# Substitutions in a minibinder against a pentatricopeptide repeat protein

The target is a pentatricopeptide repeat-containing protein from the grasses (Poaceae), possibly a single domain of it.

Target sequence: MYHVDVLLKEMNQAGISPDVVTFNVLINGYCKESNITAAIKVFEEMRQHGIPANVVTYNSLISGLCREGKVEDSLKLVEEMEELGLACTLSTLNSVLNGFCKKGMMVEAEGWVDGMAQRGMKSNVVTYNTLVDGYRRLGKMKEAAAGQGRNGRERD

Starting binder sequence: MLEELARKFRGIKSMSFEERVEFLREVFRYIGVYDPSEEDVKEIYDKYIAEISPEEIDELTAENDVDEFLNRFAEAVLKYRIKKKKEKNN

Modelled complex:
């Protein structure tokens, strides 16, 4: 268990001045605690200190937002990151893909995969498994909505 | 390229000292630390990176991903700074 509050206390007791490394460790820590609200507050404080965000900053936030189902907010950060000339990692792009797939937004997910190729990123096993899981999840959602009682598969 | 970092990290224990220092200085730059001393690079590796098991290295670099290992490295840097500062205070 990673406790951001313990780390903050240790930093303050040691007299560590905050920099980009400090902020990024806190941001990642809050994301891992499923506390995206706190991670965003740290990101805002980072900007207020005049410390520019980097690839580590954006990738942590994008992944955390997607995990919390906020894929549209993550897209805003991807755009901002690219405007700064920072490259998303394949893992970050797959996190966005997963965000679409978990919401059943498969048209958008397919378009995202095409966009990954335009960024020079080749799909990998994680990319394909994410799509497969998304279609399987969508199929289960459609089956649940239809009530169920499909006898064809079970009858053999 | 960032994918190259994951491949290099998987081989980190097999690197010569000079290769390791050069690689870690590149990693430092990605997390926002410029011109770290050779002593800091060596101590961070010896204290926080060298003990990462081969199995965990594989997990941290799965599919040539860099995000998790970069975050682990940033955490190691911060822990090192806290420890070094406490040693100076004693």
């Amino acid at each position: 268990m990673y406790h951001v509050d313990v780390l903050l206390k240790e930093m303050n007791q040691a007299g560590i001045s905050p920099d980009v490394v400090t902020f990024n460790v806190l941001i990642n820590g809050y994301c891992k605690e499923s506390n995206i609200t706190a991670a965003i507050k740290v990101f805002e404080e980072m900007r207020q200190h005049g410390i520019p965000a980097n690839v580590v900053t954006y990738n942590s936030l994008i992944s955390g937002l997607c995990r919390e189902g906020k894929v549209e907010d993550s897209l805003k950060l991807v755009e901002e990151m690219e405007e700064l000339g920072l490259a998303c990692t394949l893992s970050t792009l797959n996190s966005v893909l997963n965000g679409f797939c978990k919401k059943g937004m498969m048209v958008e997910a397919e378009g995202w995969v095409d966009g990954m190729a335009q960024r020079g990123m080749k799909s990998n096993v994680v990319t394909y498994n994410t799509l497969v899981d998304g279609y399987r999840r969508l199929g289960k959602m459609k089956e649940a909505a239809a009530g169920q009682g499909r006898n064809g598969r079970e009858r053999d | 390229m960032l994918e190259e970092l994951a491949r290099k990290f998987r081989g980190i224990k097999s690197m010569s000292f000079e290769e390791r220092v050069e690689f870690l200085r590149e990693v430092f730059r990605y997390i926002g630390v410029y011109d770290p001393s050779e002593e800091d690079v060596k101590e961070i590796y010896d204290k926080y990176i060298a003990e990462i098991s081969p199995e965990e290295i594989d997990e941290l670099t799965a599919e040539n991903d860099v995000d998790e290992f970069l975050n682990r490295f940033a955490e190691a840097v911060l822990k090192y700074r806290i420890k070094k500062k406490k040693e100076k205070n004693n």

All structures and outcomes described here come from computation, not from experiment.

## Trial 1: A74T + K79L

A74T + K79L ranks higher than the starting design and becomes the incumbent. Both positions lie in binder helix 5. Ala74 only grazes target Val21 and Val25, whereas the larger, branched Thr74 packs against both, plausibly filling spare room. Lys79 has no stable target contact, and Leu79 just reaches target Leu7. Binder Arg81 and Ile82 also gain packing, on target Val21 and Ile16 respectively. Closer nonpolar contact may explain the gain, though neither substitution is tested alone.

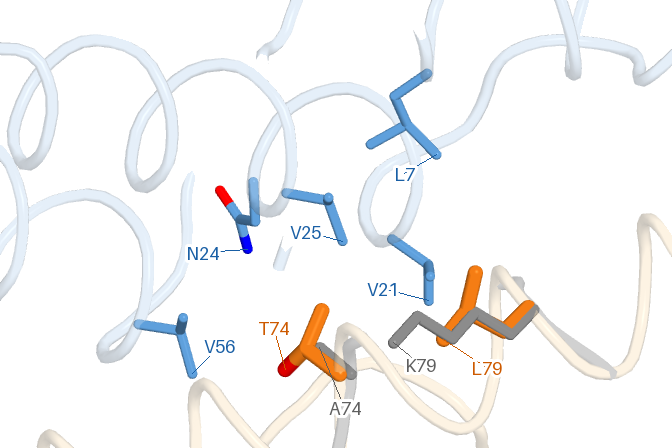
A74T + K79L near target Leu7, Val21, Asn24, Val25 and Val56, with old side chains gray, new ones orange and target residues blue. Only one of the repeated predictions is pictured each time, with dashes for its possible hydrogen bonds; the text goes by what most predictions agree on, which may be fewer bonds.

## Trial 2: V77F + K85L

This pair brings a large predicted loss. In helix 5, Phe77 rests on target Val21 as Val77 does, and Leu85 keeps the contacts of Lys85 with target Ala14 and Ile16. The visible damage lies elsewhere: binder Asp65 loses its hydrogen bond and packing with target Ser91, and binder Arg81 leaves target Val21. The bulky ring may shift the helix, although Leu85 could share responsibility.

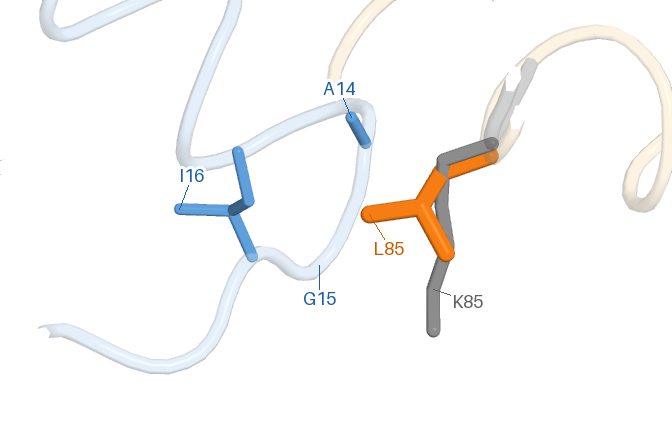
K85L beside target Ala14, Gly15 and Ile16.

## Trial 3: D67V + E75T

With D67V + E75T the ranking is essentially unchanged, and the incumbent stays. Binder Asp67, in helix 5, hydrogen-bonds to target Asn59 and Ser91; valine cannot, and keeps only the packing on Asn59. Glu75 lies against target Met1, while the shorter Thr75 brushes target Val25. The lost hydrogen bonds may be worth little on balance, since polar groups must shed water to form them.

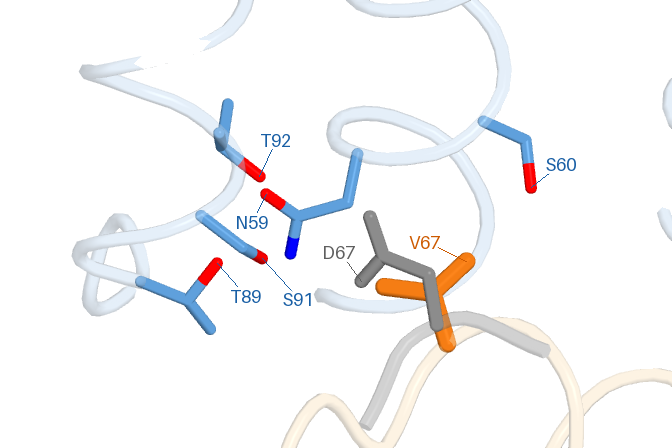
D67V among target Asn59, Ser60, Thr89, Ser91 and Thr92.

## Trial 4: V66T + F69M

V66T + F69M is a better predicted binder and takes over as the incumbent, keeping Thr74 and Leu79. The contacts do not explain why. Val66, in helix 5, packs against target Thr89, which the more polar Thr66 scarcely meets. Neither Phe69 nor Met69 touches the target consistently, and binder Glu75 loses its packing on target Met1. An effect on how the helix sits within the binder is possible.

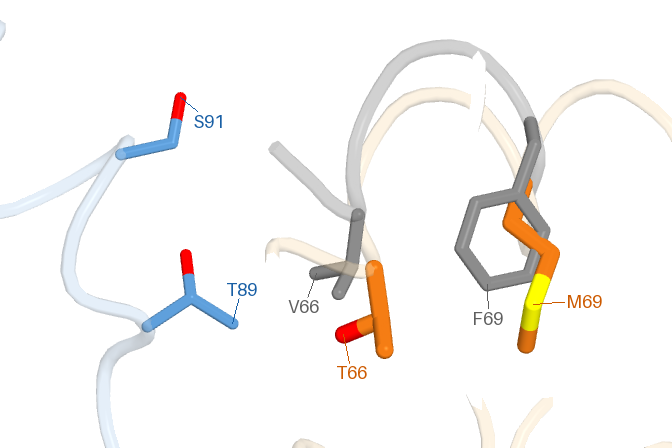
V66T + F69M with target Thr89 and Ser91.

## Trial 5: L70F + L78M

The design carrying L70F + L78M ranks lower. Phe70, in helix 5, meets target Val56 just as Leu70 does. Further along, Leu78 sits on target Met11 and Val25, and the flexible Met78 extends to Ile16, Val21 and Thr22 as well. Wider contact need not mean better fit: leucine may suit this hydrophobic patch more closely, or the ring at position 70 may be too large.

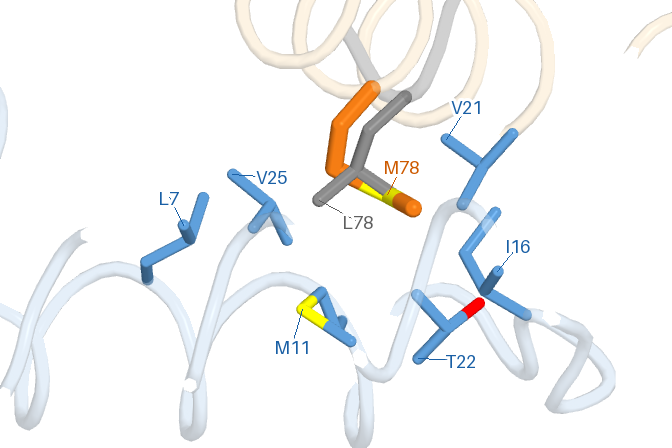
L78M among target Leu7, Met11, Ile16, Val21, Thr22 and Val25.

## Trial 6: Y30F + E63Y

These substitutions give neither a predicted gain nor a loss, and are not kept. Binder residue 30, in helix 2, skims target Asn54, Val55 and Val56 with or without its hydroxyl. In a binder loop, Glu63 lightly touches target Asn124 and Val125, whereas Tyr63 packs against Val125 and Val126. Binder Ile82 meanwhile loses its packing on target Glu10. The new aromatic contact brings no evident net benefit.

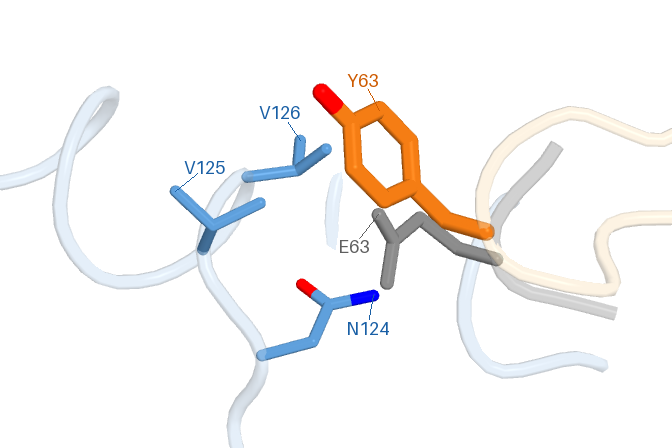
E63Y next to target Asn124, Val125 and Val126.

## Trial 7: D67G + K85A

D67G + K85A ranks about level with the incumbent, which is retained. Binder Asp67 here hydrogen-bonds to target Asn59, Thr89 and Thr92, while glycine makes no lasting contact. Ala85 keeps target Ala14 but gives up the contact Lys85 makes with Ile16. Together with trial 3, this suggests that the polar network around Asp67 is dispensable.

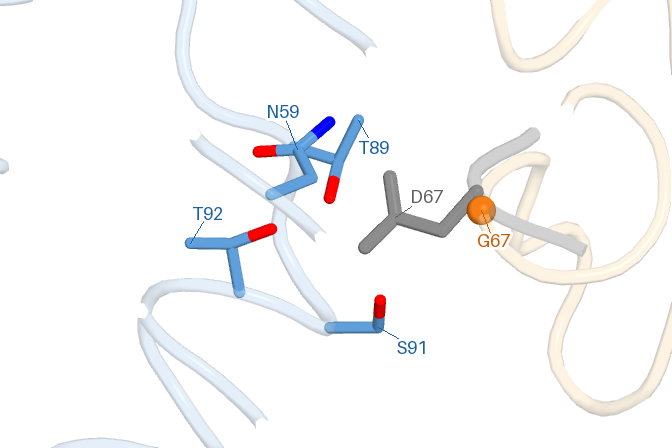
D67G with target Asn59, Thr89, Ser91 and Thr92.

## Trial 8: L78F + L79A

A predicted loss follows from L78F + L79A. Phe78 adds target Leu7 and Thr22 to the Met11 and Val25 that Leu78 covers, while Ala79 loses the packing of Leu79 on target Tyr2. Binder Leu2 gains contact with target Thr89, but binder Leu70, Asn71 and Thr74 lose their packing on target Val56, Asn28 and Val25, respectively. That pattern suggests the ring props part of helix 5 away from the surface.

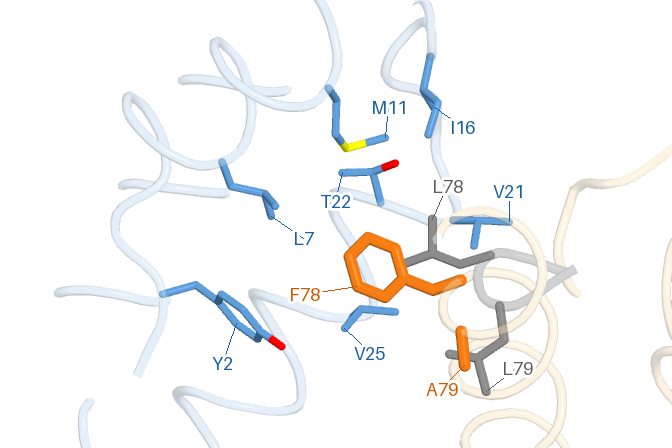
L78F + L79A with target Tyr2, Leu7, Met11, Ile16, Val21, Thr22 and Val25.

## Trial 9: G32I + K86V

This variant is a poorer predicted binder. Ile32, in a binder loop, stays as marginal to target Val20 and Asn54 as Gly32 is, and also grazes Val21. In helix 5, Val86 forfeits the salt bridge between Lys86 and target Glu10 and only brushes Ala14. Binder Val33 and Glu75 gain packing, but binder Ile31 leaves target Val56 and Arg81 leaves target Val21. The loop may need glycine's backbone freedom, or the lost charge may matter.

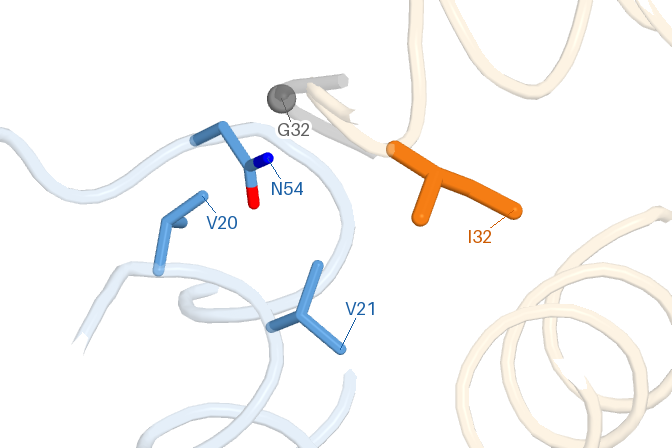
G32I near target Val20, Val21 and Asn54.

## Trial 10: R81I + K86N

R81I + K86N ranks below the incumbent. Binder Arg81 pairs its charge with target Asp19 and also lies against Val21; Ile81 does neither, packing on target Ile16 instead. Asn86 gives up the salt bridge to target Glu10 and hardly reaches Ala14. Although binder Glu75 regains target Met1, removing the positive partners of these acidic residues is a likely cause of the loss.

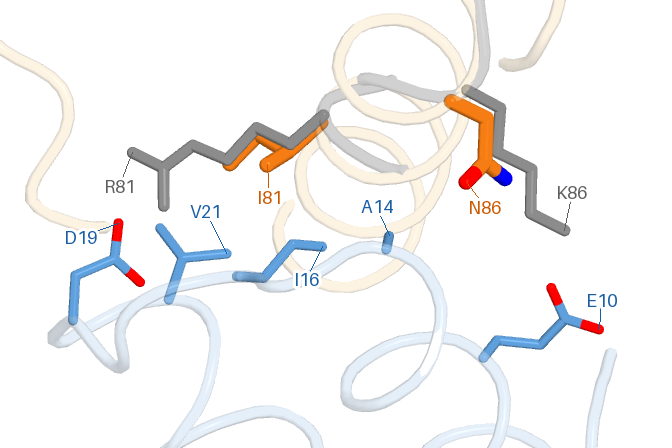
R81I + K86N with target Glu10, Ala14, Ile16, Asp19 and Val21.

## Trial 11: E75L + L78P

Here the predicted loss is large. Leu75, like Glu75, only skirts the target around Met1 and Val25. Pro78 keeps target Val25 but loses Met11, and binder Arg81 and Lys85 lose their packing on target Val21 and Ala14. New contacts from binder Glu63 and Asn64 to target Asn124 and Val126 do not compensate. Proline lacks the backbone NH that a helix needs, so distortion of helix 5 is the likeliest explanation.

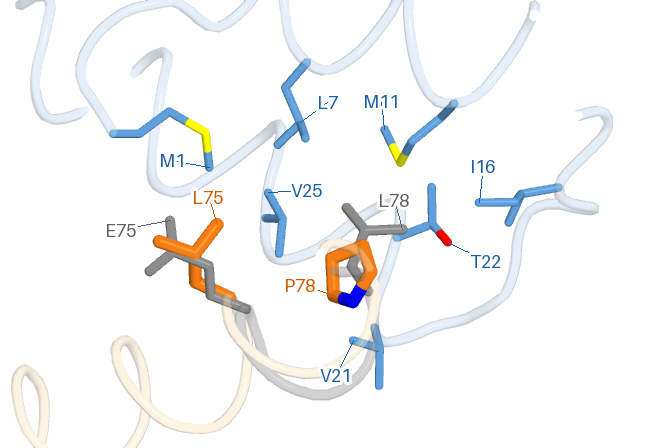
E75L + L78P with target Met1, Leu7, Met11, Ile16, Val21, Thr22 and Val25.

## Trial 12: E68D + K85A

The ranking holds steady with E68D + K85A, so the incumbent remains. Asp68, in helix 5, is shorter than Glu68 but preserves the salt bridge to target Lys32. Ala85 again keeps target Ala14 and drops Ile16, while binder Leu2 picks up target Thr89. Either acid appears to serve at position 68, and the long side chain of Lys85 seems unnecessary.

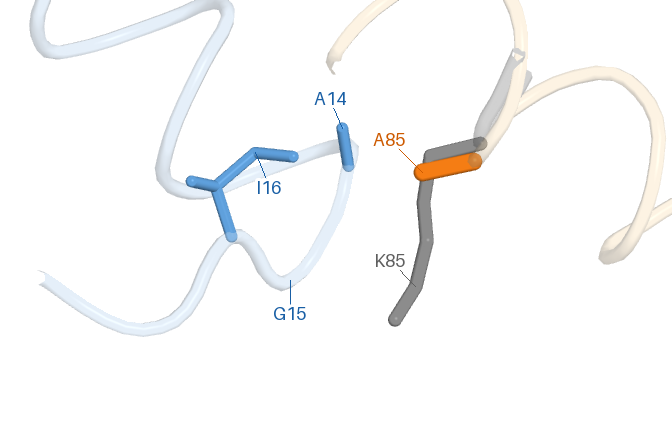
K85A beside target Ala14, Gly15 and Ile16.

## Trial 13: Y30Q + I82V

Y30Q + I82V makes a poorer predicted binder. Gln30 has the same faint contacts with target Asn54, Val55 and Val56 as Tyr30, and Val82, in helix 5, still packs on target Glu10 and Ile16 as Ile82 does. Binder Leu2 gains target Thr89, but binder Leu70 comes off target Val56. The direct contacts explain little; the ring at position 30 may support the binder's own packing, or valine may fill its site less well.

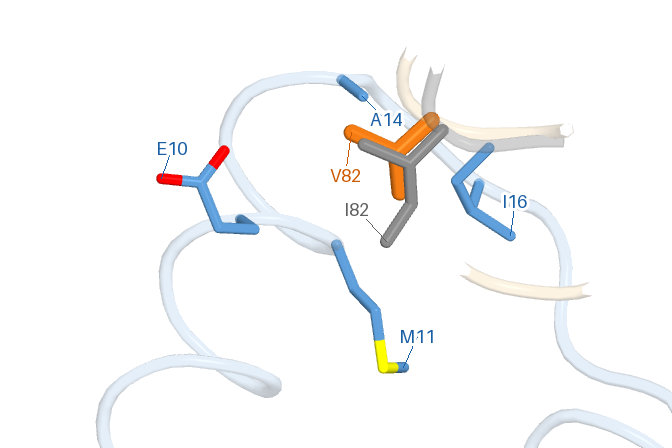
I82V among target Glu10, Met11, Ala14 and Ile16.

## Trial 14: N71I + L79K

No clear change results from N71I + L79K, and the pair is set aside. Ile71, in helix 5, packs on target Asn28 without the hydrogen bond that Asn71 provides. Lys79 lies against target Tyr2 as Leu79 does, presumably through its hydrocarbon stem. Binder Ile82 and Lys86 both lose contact with target Glu10, so the Lys86 salt bridge seems inessential. Tolerance of lysine at position 79 also hints that Thr74 matters more in trial 1.

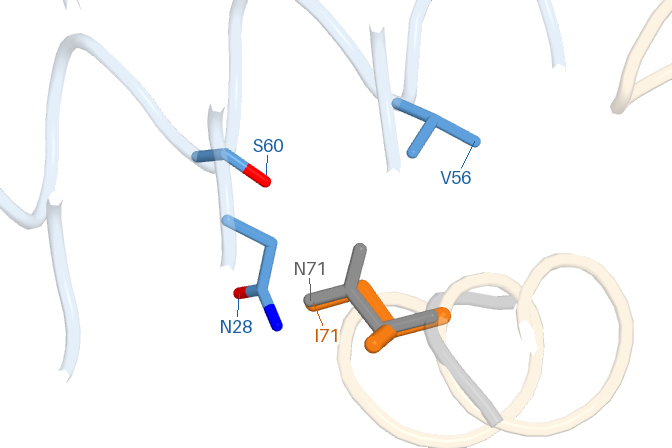
N71I near target Asn28, Val56 and Ser60.

## Trial 15: L2I + K85S

This combination ranks lower. In binder helix 1, Ile2 packs against target Thr89, which Leu2 only grazes. Ser85 loses target Ile16 but keeps Ala14 and hydrogen-bonds to its backbone. Binder Glu63 and Asn64 add hydrogen bonds to target Asn124 and Ser91. These contacts do not account for the loss, though both new residues favor helices less than those they replace.

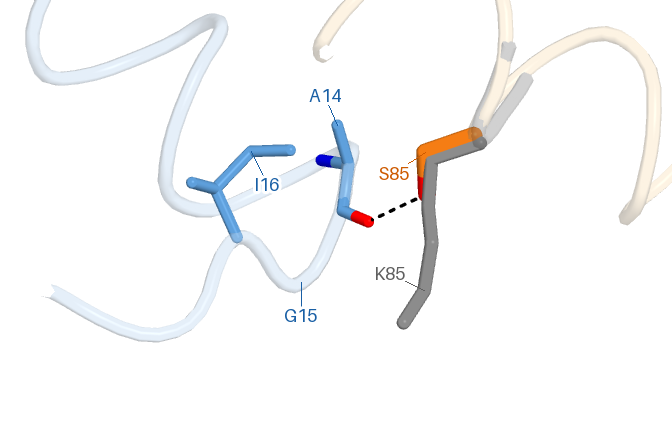
K85S beside target Ala14, Gly15 and Ile16.

## Trial 16: L2W + G32T

The outcome of L2W + G32T is a predicted loss. Trp2 goes well beyond leucine's light touch, spreading over target Val55, Ala87, Cys88 and Thr89 and hydrogen-bonding to the Cys88 backbone. Thr32, like glycine, remains peripheral. Binder Arg81 shifts from target Val21 toward Ile16 and the Ser17 backbone, while binder Leu70 and Thr74 lose target Val56 and Val25. The indole or the altered loop may pull helix 5 out of position.

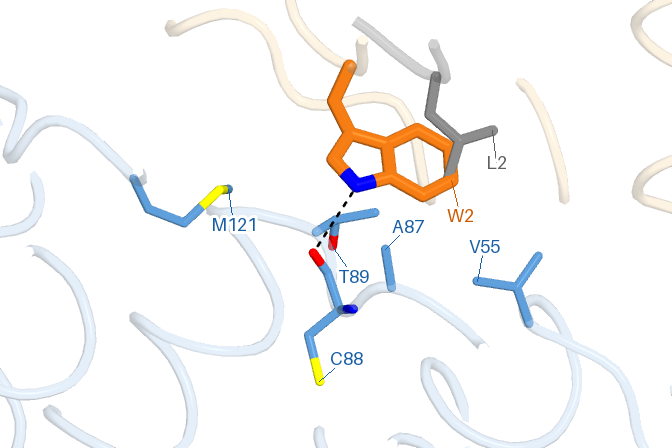
L2W with target Val55, Ala87, Cys88, Thr89 and Met121.

## Trial 17: E68W + T74V

E68W + T74V ranks lower than the incumbent. Trp68 replaces the salt bridge from Glu68 to target Lys32 with a glancing contact. Val74 keeps the packing of Thr74 on target Val21 and Val25 and adds Val56, and binder Glu75 regains target Met1. Because that packing survives, the lost charge pair is the more likely cause, though a role for the threonine hydroxyl cannot be excluded.

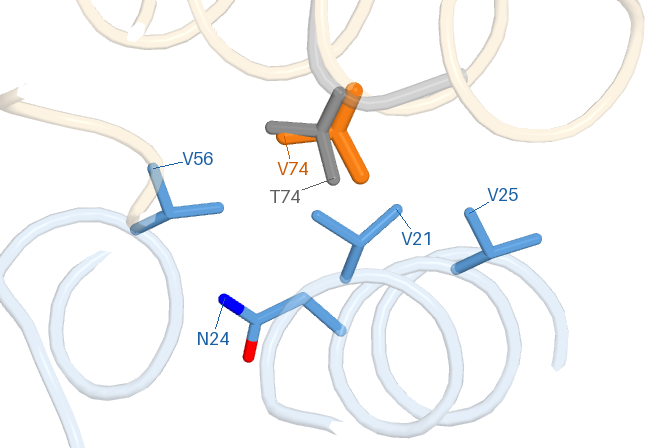
T74V among target Val21, Asn24, Val25 and Val56.

## What this target asks of a binder

The best design is the incumbent from trial 4, carrying V66T + F69M + A74T + K79L. It ranks higher than the start, and its interface is predicted with confidence.

Final binder sequence: MLEELARKFRGIKSMSFEERVEFLREVFRYIGVYDPSEEDVKEIYDKYIAEISPEEIDELTAENDTDEMLNRFTEAVLLYRIKKKKEKNN

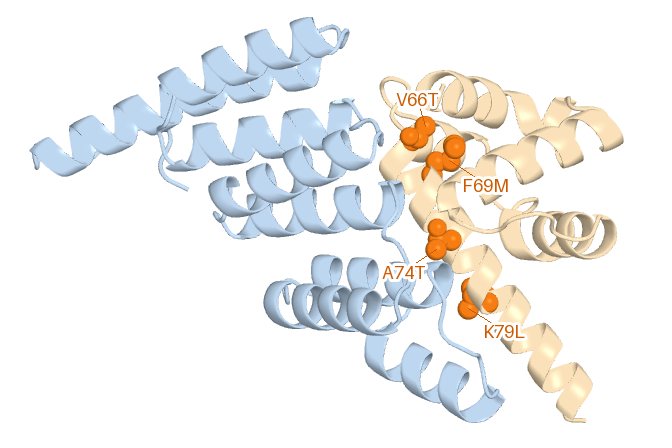
The whole final complex, with the target pale blue, the binder pale orange and side chains that differ from the start shown as orange spheres.

Since the substitutions come in pairs, preferences at single positions are inferences. The predictions favor an intact helix 5 presenting modestly sized, largely nonpolar side chains: binder Leu70 on target Val56, Thr74 on Val21 and Val25, Val77 on Val21, Leu78 on Met11 and Val25, and Ile82 on Ile16. They also favor complementary charges, with Glu or Asp at binder position 68 facing target Lys32, and binder Arg81 pairing with target Asp19 while resting on Val21. Thr66 and Met69 are favored together, for reasons the contacts leave open.

Binder positions 67, 71 and 75 appear more permissive, position 79 accepts leucine or lysine, and position 85 accepts alanine. The predictions argue against proline within helix 5, aromatic rings at positions 70, 77 and 78, and replacing Leu2 or Gly32. Above all, they disfavor winning new contacts at the expense of the central packing on target Val21, Val25 and Val56.